Designing a Minibinder for a Variovorax DUF1566 Protein

The target is a DUF1566 domain-containing protein from Variovorax, possibly just one domain of it. Its site is a largely aromatic surface of strands and neighboring loops.

Target sequence: MTTTLEAVKARQAELDKMIKELQLRAEAIVTTITTPETHIELRAGEHYAGAVLDETGRIEHHLVLMAARPSERLNWDDAMKWATEVGGVLPDRQEQALLFANCKPHLEAAWHWSSQAHEEDASYAWYCDFSTATSSAPTRATRVAPLPSAGFEPFGPSILLS

The 85-residue starting binder: PTVEISLDDLRRQLAENDGRATYTLVDDGVRYRLTIAEAVQDPDDPNIYDLELAIQPVGPPEGLAGRVQARLDGNRLTMDVALPR

Predicted starting complex, target first:
Amino acid sequence: MTTTLEAVKARQAELDKMIKELQLRAEAIVTTITTPETHIELRAGEHYAGAVLDETGRIEHHLVLMAARPSERLNWDDAMKWATEVGGVLPDRQEQALLFANCKPHLEAAWHWSSQAHEEDASYAWYCDFSTATSSAPTRATRVAPLPSAGFEPFGPSILLS
Amino acid sequence: PTVEISLDDLRRQLAENDGRATYTLVDDGVRYRLTIAEAVQDPDDPNIYDLELAIQPVGPPEGLAGRVQARLDGNRLTMDVALPR
């Protein structure tokens, strides 16, 4: 029983074919997601901003932009407190991206606080500059004086719904 | 990173540009806009300034804002800032 070069080549070609077939089957796998039926009440002036997904692609919660707005510009600590007092939370940065994408007409073209402090230096917090996408359109002049600070204006709180 | 600016230039910009001073800094090839909106000398140490500032990369809308201390040496204000990375 002698192994020949052609016999080895034939076995190699067979293995290559089997590998290719396994790869094609893996690429053809269809996955599905099932979303539960969900009813979300929106009060006057509230707007649905979408669903936040977890790392597995399942809905973690739904995001609603509340109508409440602070009467004045707030520093980050006061903005966090204000959001809780009106029954919501400040959005995190992922939620700000959803709000920017889906709720632009209902948001001031200004800087908006997120709920996230800087990971390494808590004297900073993250904000999103909503004026960059909407600054080219004619806007009403804001009735408030320009901030002596960097123009920190809190974002409307979001309601987390499960 | 450490940032150094001129106190005279900072005061001039705050007076001339509606209470805002703007600087560009580059770190690791990335350009950032630094905006300073307030500079208050520490009442107990004339060589310390409390700055209200924001740092944002040129392009992306996300930035960091907060209050930091800067040290004055002559006409130079020096501060350490966090970058939005």

The binder's fifth strand pairs with the target strand running from Tyr124 to Asp129. Every structure and binding change here is a computer prediction rather than an observation. Each candidate carries substitutions in the binder and is compared with the best design so far, initially the starting one.

1. What happens if Gly63, in the fifth strand, changes to Val? This is predicted to be very harmful. Gly63 hydrogen-bonds backbone to backbone with the target's Tyr127, whereas the valine version has no reliable bound arrangement. A branched side chain may obstruct the close approach that glycine allows.

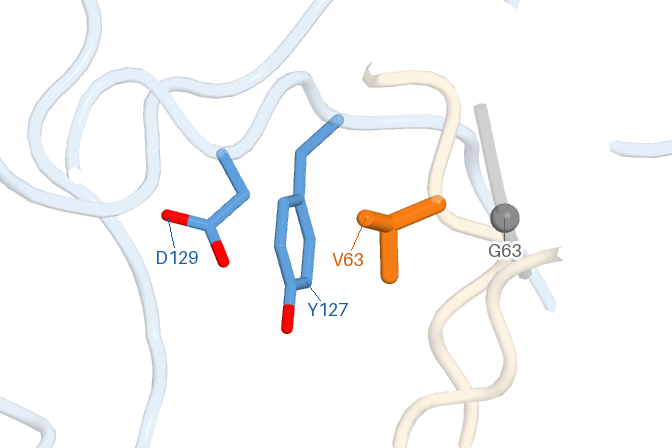
Gly63 to Val near target Tyr127 and Asp129, with the old side chain gray, the new one orange and target residues blue. Here and below, any dashes link polar atoms that lie close in one sampled model; the discussion ignores those that don't recur across predictions.

2. What about Gly63 to Lys, with Asp80 to Glu in the sixth strand? The pair is predicted to diminish binding sharply, and its placement is uncertain. Asp80 only grazes the target's Tyr124, so suspicion falls on position 63, where even a flexible side chain may lack room.

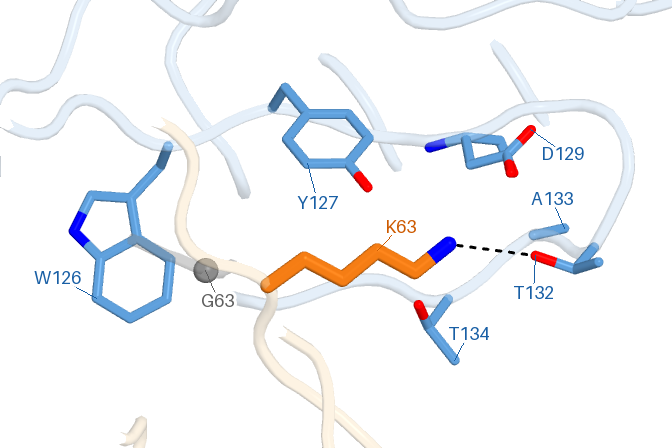
Gly63 to Lys beside target Trp126, Tyr127 and Asp129.

3. How does Pro61 to Asn fare, in the loop before the fifth strand? It is computed to be strongly unfavorable. Pro61 rests against the target's Cys128 and Asp129 and shares a backbone hydrogen bond with the latter. With asparagine no convincing complex emerges, perhaps because proline's ring holds the loop in shape.

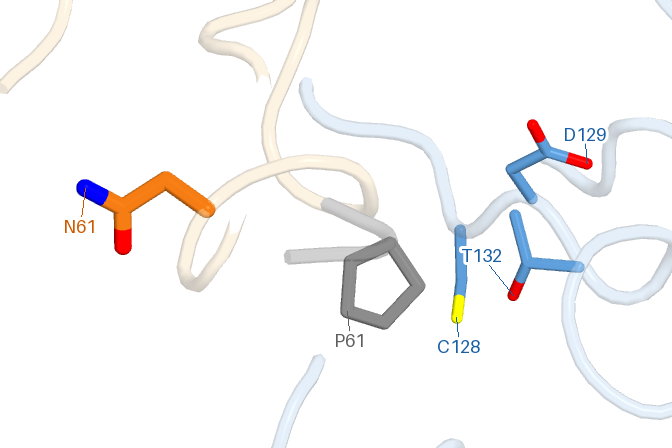
Pro61 to Asn with target Cys128 and Asp129.

4. What follows from Gln56 to Gly in the fourth strand and Gly66 to Gln in the fifth? Together they are predicted to be very harmful, leaving the docking in doubt. Glycine cannot supply Gln56's side-chain hydrogen bond to the target's Tyr127, and glutamine adds bulk where Gly66 skims the target's Ser123 and Tyr124. Either could be responsible.

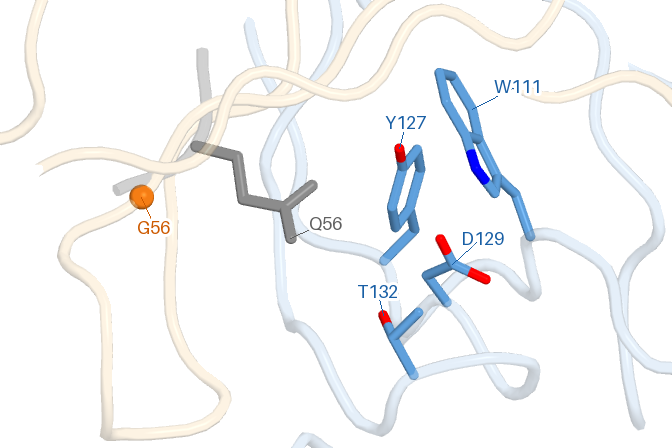
Gln56 to Gly near target Trp111, Tyr127 and Asp129.

5. And Pro61 to Val? This is predicted to diminish binding greatly, again without a dependable placement. Valine resembles proline in size and nonpolar character, so those properties seem insufficient beside the target's Cys128 and Asp129. Backbone restraint would explain both results here.

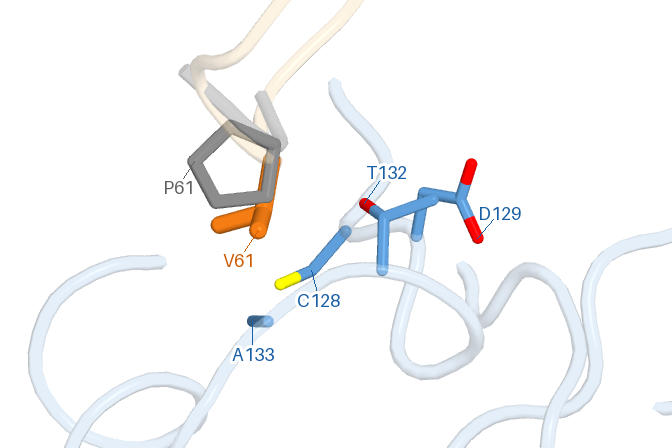
Pro61 to Val beside target Cys128 and Asp129.

6. Suppose Ala37, in the third strand, changes to His, and Glu62, in the fifth, to Ala? The combination is computed to be highly unfavorable, with no clear way to dock. Ala37 has no lasting target contact, while Glu62 lies against the target's Trp126 and forms a salt bridge with its Arg93. Losing that long side chain is a plausible cause, though histidine may contribute.

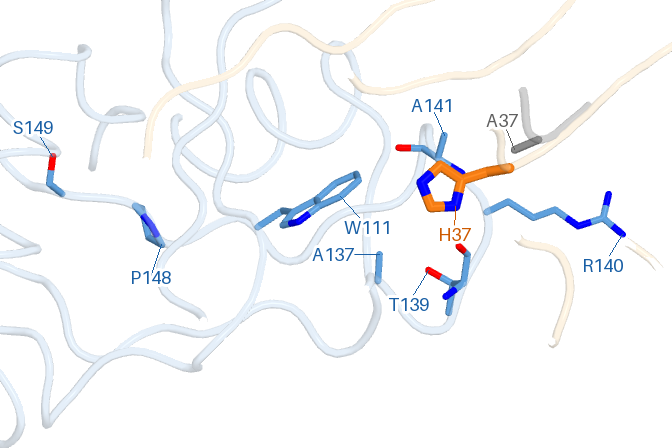
Ala37 to His with target Trp111, Thr139 and Arg140.

7. What comes of Ala37 to Tyr with Ala65 to Ile, in the fifth strand? The pair is predicted to boost binding and becomes the best design so far. Tyr37 now reaches the target's Trp111 and Phe152. Ile65 adds the same partners while keeping alanine's packing on target Trp113 and Tyr127 and its backbone bond to target Ala125. Elsewhere, binder Arg67 gains a backbone bond to target Ser123, and binder Leu53 slips away from target Tyr124. Fuller coverage of aromatic surface probably helps, but the credit cannot be divided.

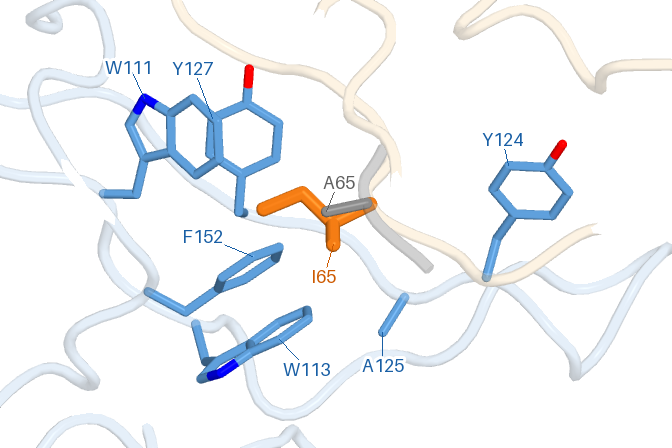
Ala65 to Ile among target Trp111, Trp113, Tyr127 and Phe152.

8. Now, what of Ala54 to Leu in the fourth strand and Arg67 to Lys in the fifth? They are predicted to be severely harmful, and the complex becomes uncertain. Ala54 already touches the target's Trp111 and Tyr127, so leucine may overfill the space. Arg67 bonds to target Ser123 through its backbone, which lysine could also do.

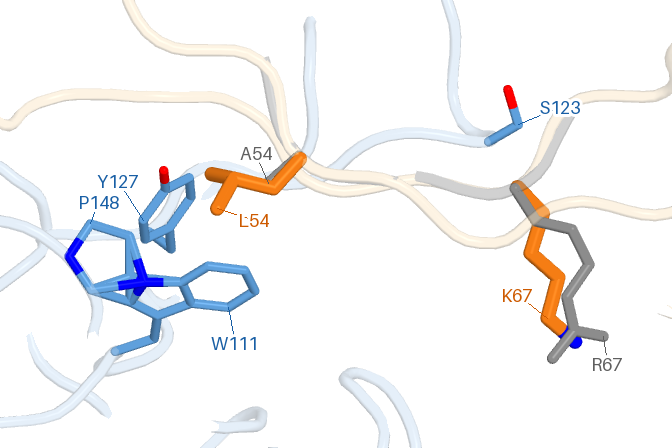
Ala54 to Leu and Arg67 to Lys with target Trp111, Ser123 and Tyr127.

9. What if Leu53, in the fourth strand, changes to Met, and Leu64, in the fifth, to Glu? This candidate is computed to be very unfavorable and cannot be placed reliably. Leu53 now just brushes the target, but Leu64 nestles among the target's His118, Tyr124 and Trp126. Burying a charge against those rings is likely costly.

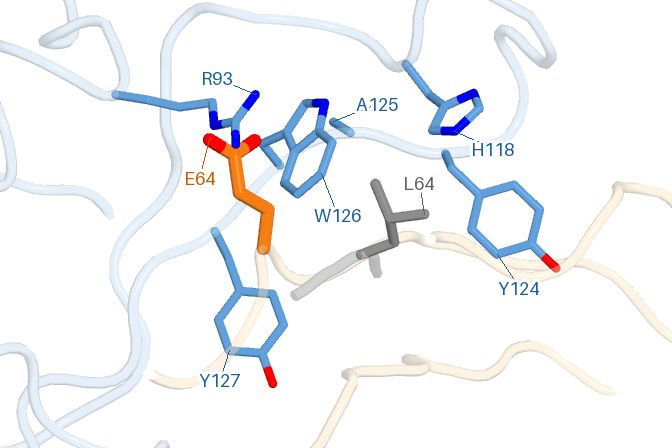
Leu64 to Glu near target His118, Tyr124 and Trp126.

10. How about Leu64 to Phe, with Arg20 to Tyr in a loop? A steep drop in binding is predicted, with no trustworthy arrangement. Phenylalanine is nonpolar but may be too broad for leucine's niche. Arg20 touches the target's Ser149 and hydrogen-bonds to its backbone, so that substitution could matter too.

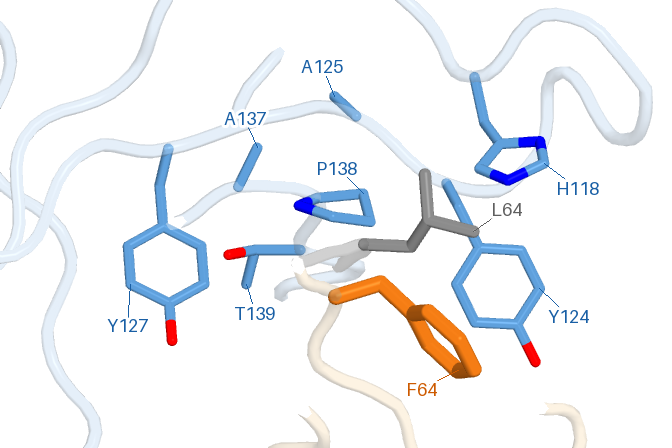
Leu64 to Phe with target His118, Tyr124 and Tyr127.

11. What do Gly66 to Asp and Val68 to Arg do in the fifth strand? They are predicted to be very harmful, leaving the binder's position unresolved. Val68 leans on the target's Tyr124, and Gly66 passes lightly by that residue and target Ser123. Larger, charged side chains may suit this edge poorly, though neither is tested alone.

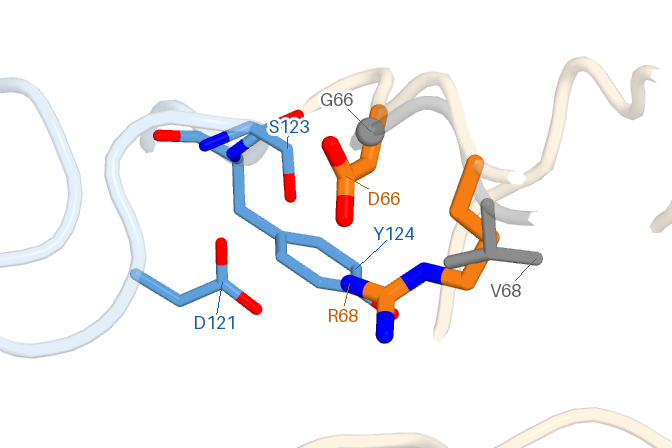
Gly66 to Asp and Val68 to Arg near target Asp121, Ser123 and Tyr124.

12. And Arg67 to Lys by itself? It is computed to be favorable and is carried forward. The backbone bond to the target's Ser123 is unchanged, so the contacts do not explain the gain. The result does point to Leu54 as the trouble in candidate 8.

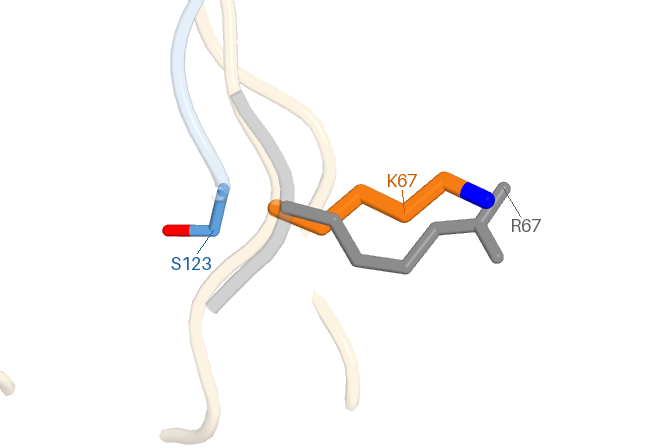
Arg67 to Lys beside target Ser123.

13. Where do Arg20 to Lys and Arg85 to Gln, at the chain's end, leave us? They are predicted to diminish binding substantially. Arg20 by now rests on the target's Trp111, whereas Lys20 meets target Val144. The binder shifts, bringing its Tyr37 against target Pro146. Position 85 grazes target Trp126 either way, so the shift may matter more, though its cause is not isolated.

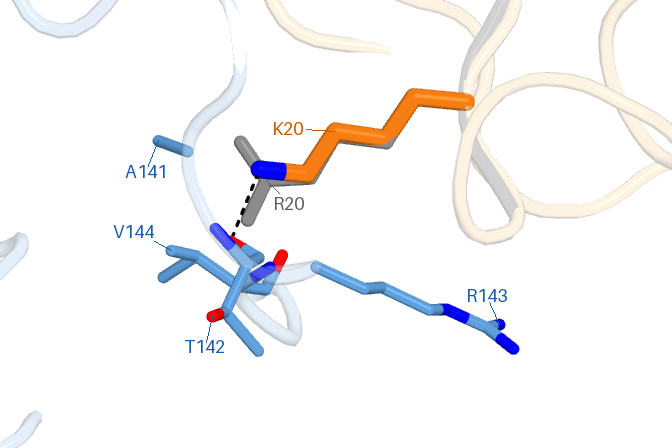
Arg20 to Lys near target Thr142, Arg143 and Val144.

14. What is the effect of Leu64 to Asn with Ala82 to Pro, in the final loop? It is computed to be strongly unfavorable, and no credible complex forms. Asparagine brings a polar group to leucine's aromatic niche. Ala82 touches the target's Tyr124 and hydrogen-bonds to it through the backbone, which proline, rigid and lacking an amide hydrogen, could disrupt.

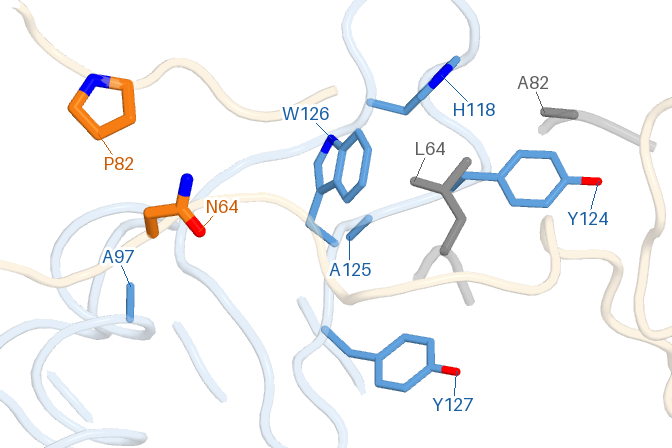
Leu64 to Asn and Ala82 to Pro with target His118, Tyr124 and Trp126.

15. What about Leu64 to Met alone? This is predicted to be harmful, though less so than the earlier candidates altering this position. Methionine touches the same target residues, His118, Tyr124 and Trp126. Leucine's branched shape presumably fits them more snugly than a flexible chain does.

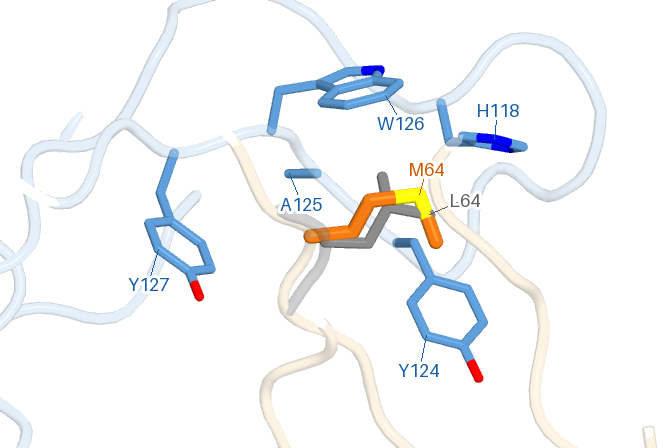
Leu64 to Met among target His118, Tyr124 and Trp126.

16. How do Arg20 to Phe and Val26 to Thr, in the second strand, turn out? They are predicted to be helpful, and both are kept. Position 20 leaves the target's Trp111 and settles against its Pro138, Thr139 and Arg140, where a flat ring can pack without bringing another positive charge. Position 26 has no persistent target contact before or after, making Phe20 the likelier, but unproven, contributor.

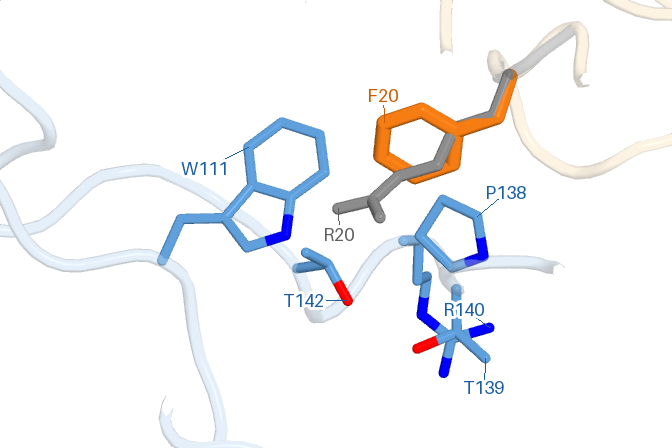
Arg20 to Phe with target Trp111, Pro138, Thr139 and Arg140.

17. What happens with Gln56 to Arg and Glu62 to Met? The pair is predicted to be harmless, with binding about the same, and is not kept. Arg56 trades glutamine's packing and hydrogen bond with the target's Tyr127 for a salt bridge to target Asp129. Met62 gives up the salt bridge to target Arg93 and the contact with target Trp126, packing instead on target Arg93, Gln96, Ala97 and Cys128. Gains and losses may cancel.

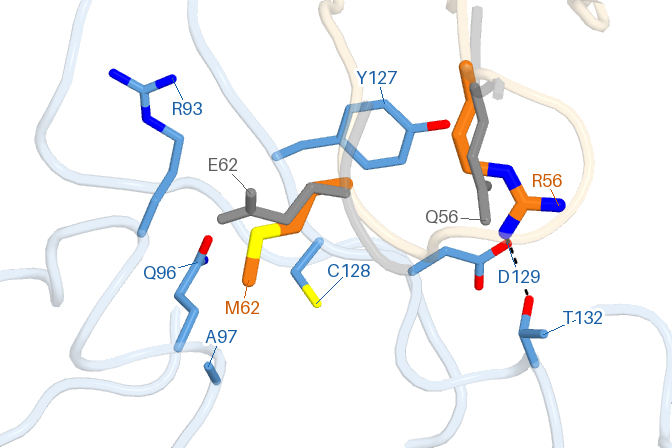
Gln56 to Arg and Glu62 to Met near target Arg93, Tyr127 and Asp129.

The best design overall is candidate 16, carrying Arg20 to Phe, Val26 to Thr, Ala37 to Tyr, Ala65 to Ile and Arg67 to Lys. It is predicted to bind far better than the start, with a confidently modelled interface.

Its sequence: PTVEISLDDLRRQLAENDGFATYTLTDDGVRYRLTIYEAVQDPDDPNIYDLELAIQPVGPPEGLIGKVQARLDGNRLTMDVALPR

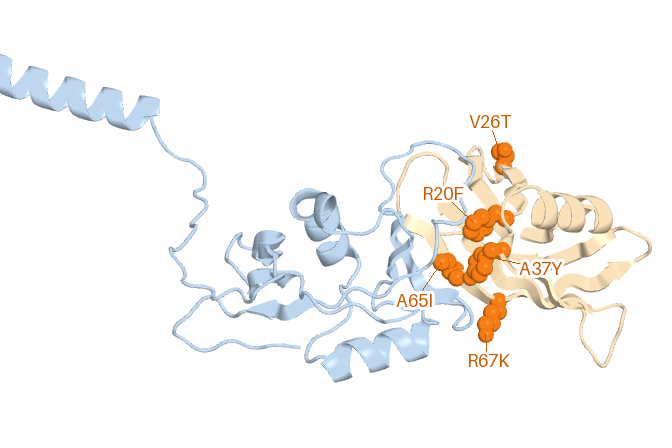
The final complex, with the target pale blue, the binder pale orange and side chains that differ from the start as orange spheres.

The predictions favor a binder that pairs backbone to backbone with this target, using positions 61, 63, 65 and 67 to meet target Asp129, Tyr127, Ala125 and Ser123. Along that stretch they prefer rigid Pro61, tiny Gly63, branched Leu64 for the aromatic niche, and Lys67 over arginine. Binder Ile65 and Tyr37 cover the surface around target Trp111, apparently best with Ala54 left small, while Phe20 meets the target loop from Pro138 to Arg140. Binder Val68 and Ala82 hold target Tyr124. Long side chains seem to suit binder positions 56 and 62, either as Gln and Glu or as Arg and Met.

The modelled results argue against replacing Pro61, adding a side chain at 63, or changing Leu64's shape or polarity. Less certainly, since these substitutions come only in pairs, they discourage bulk at 54 or 66, charge at 68, proline at 82, and shortening 56 or 62.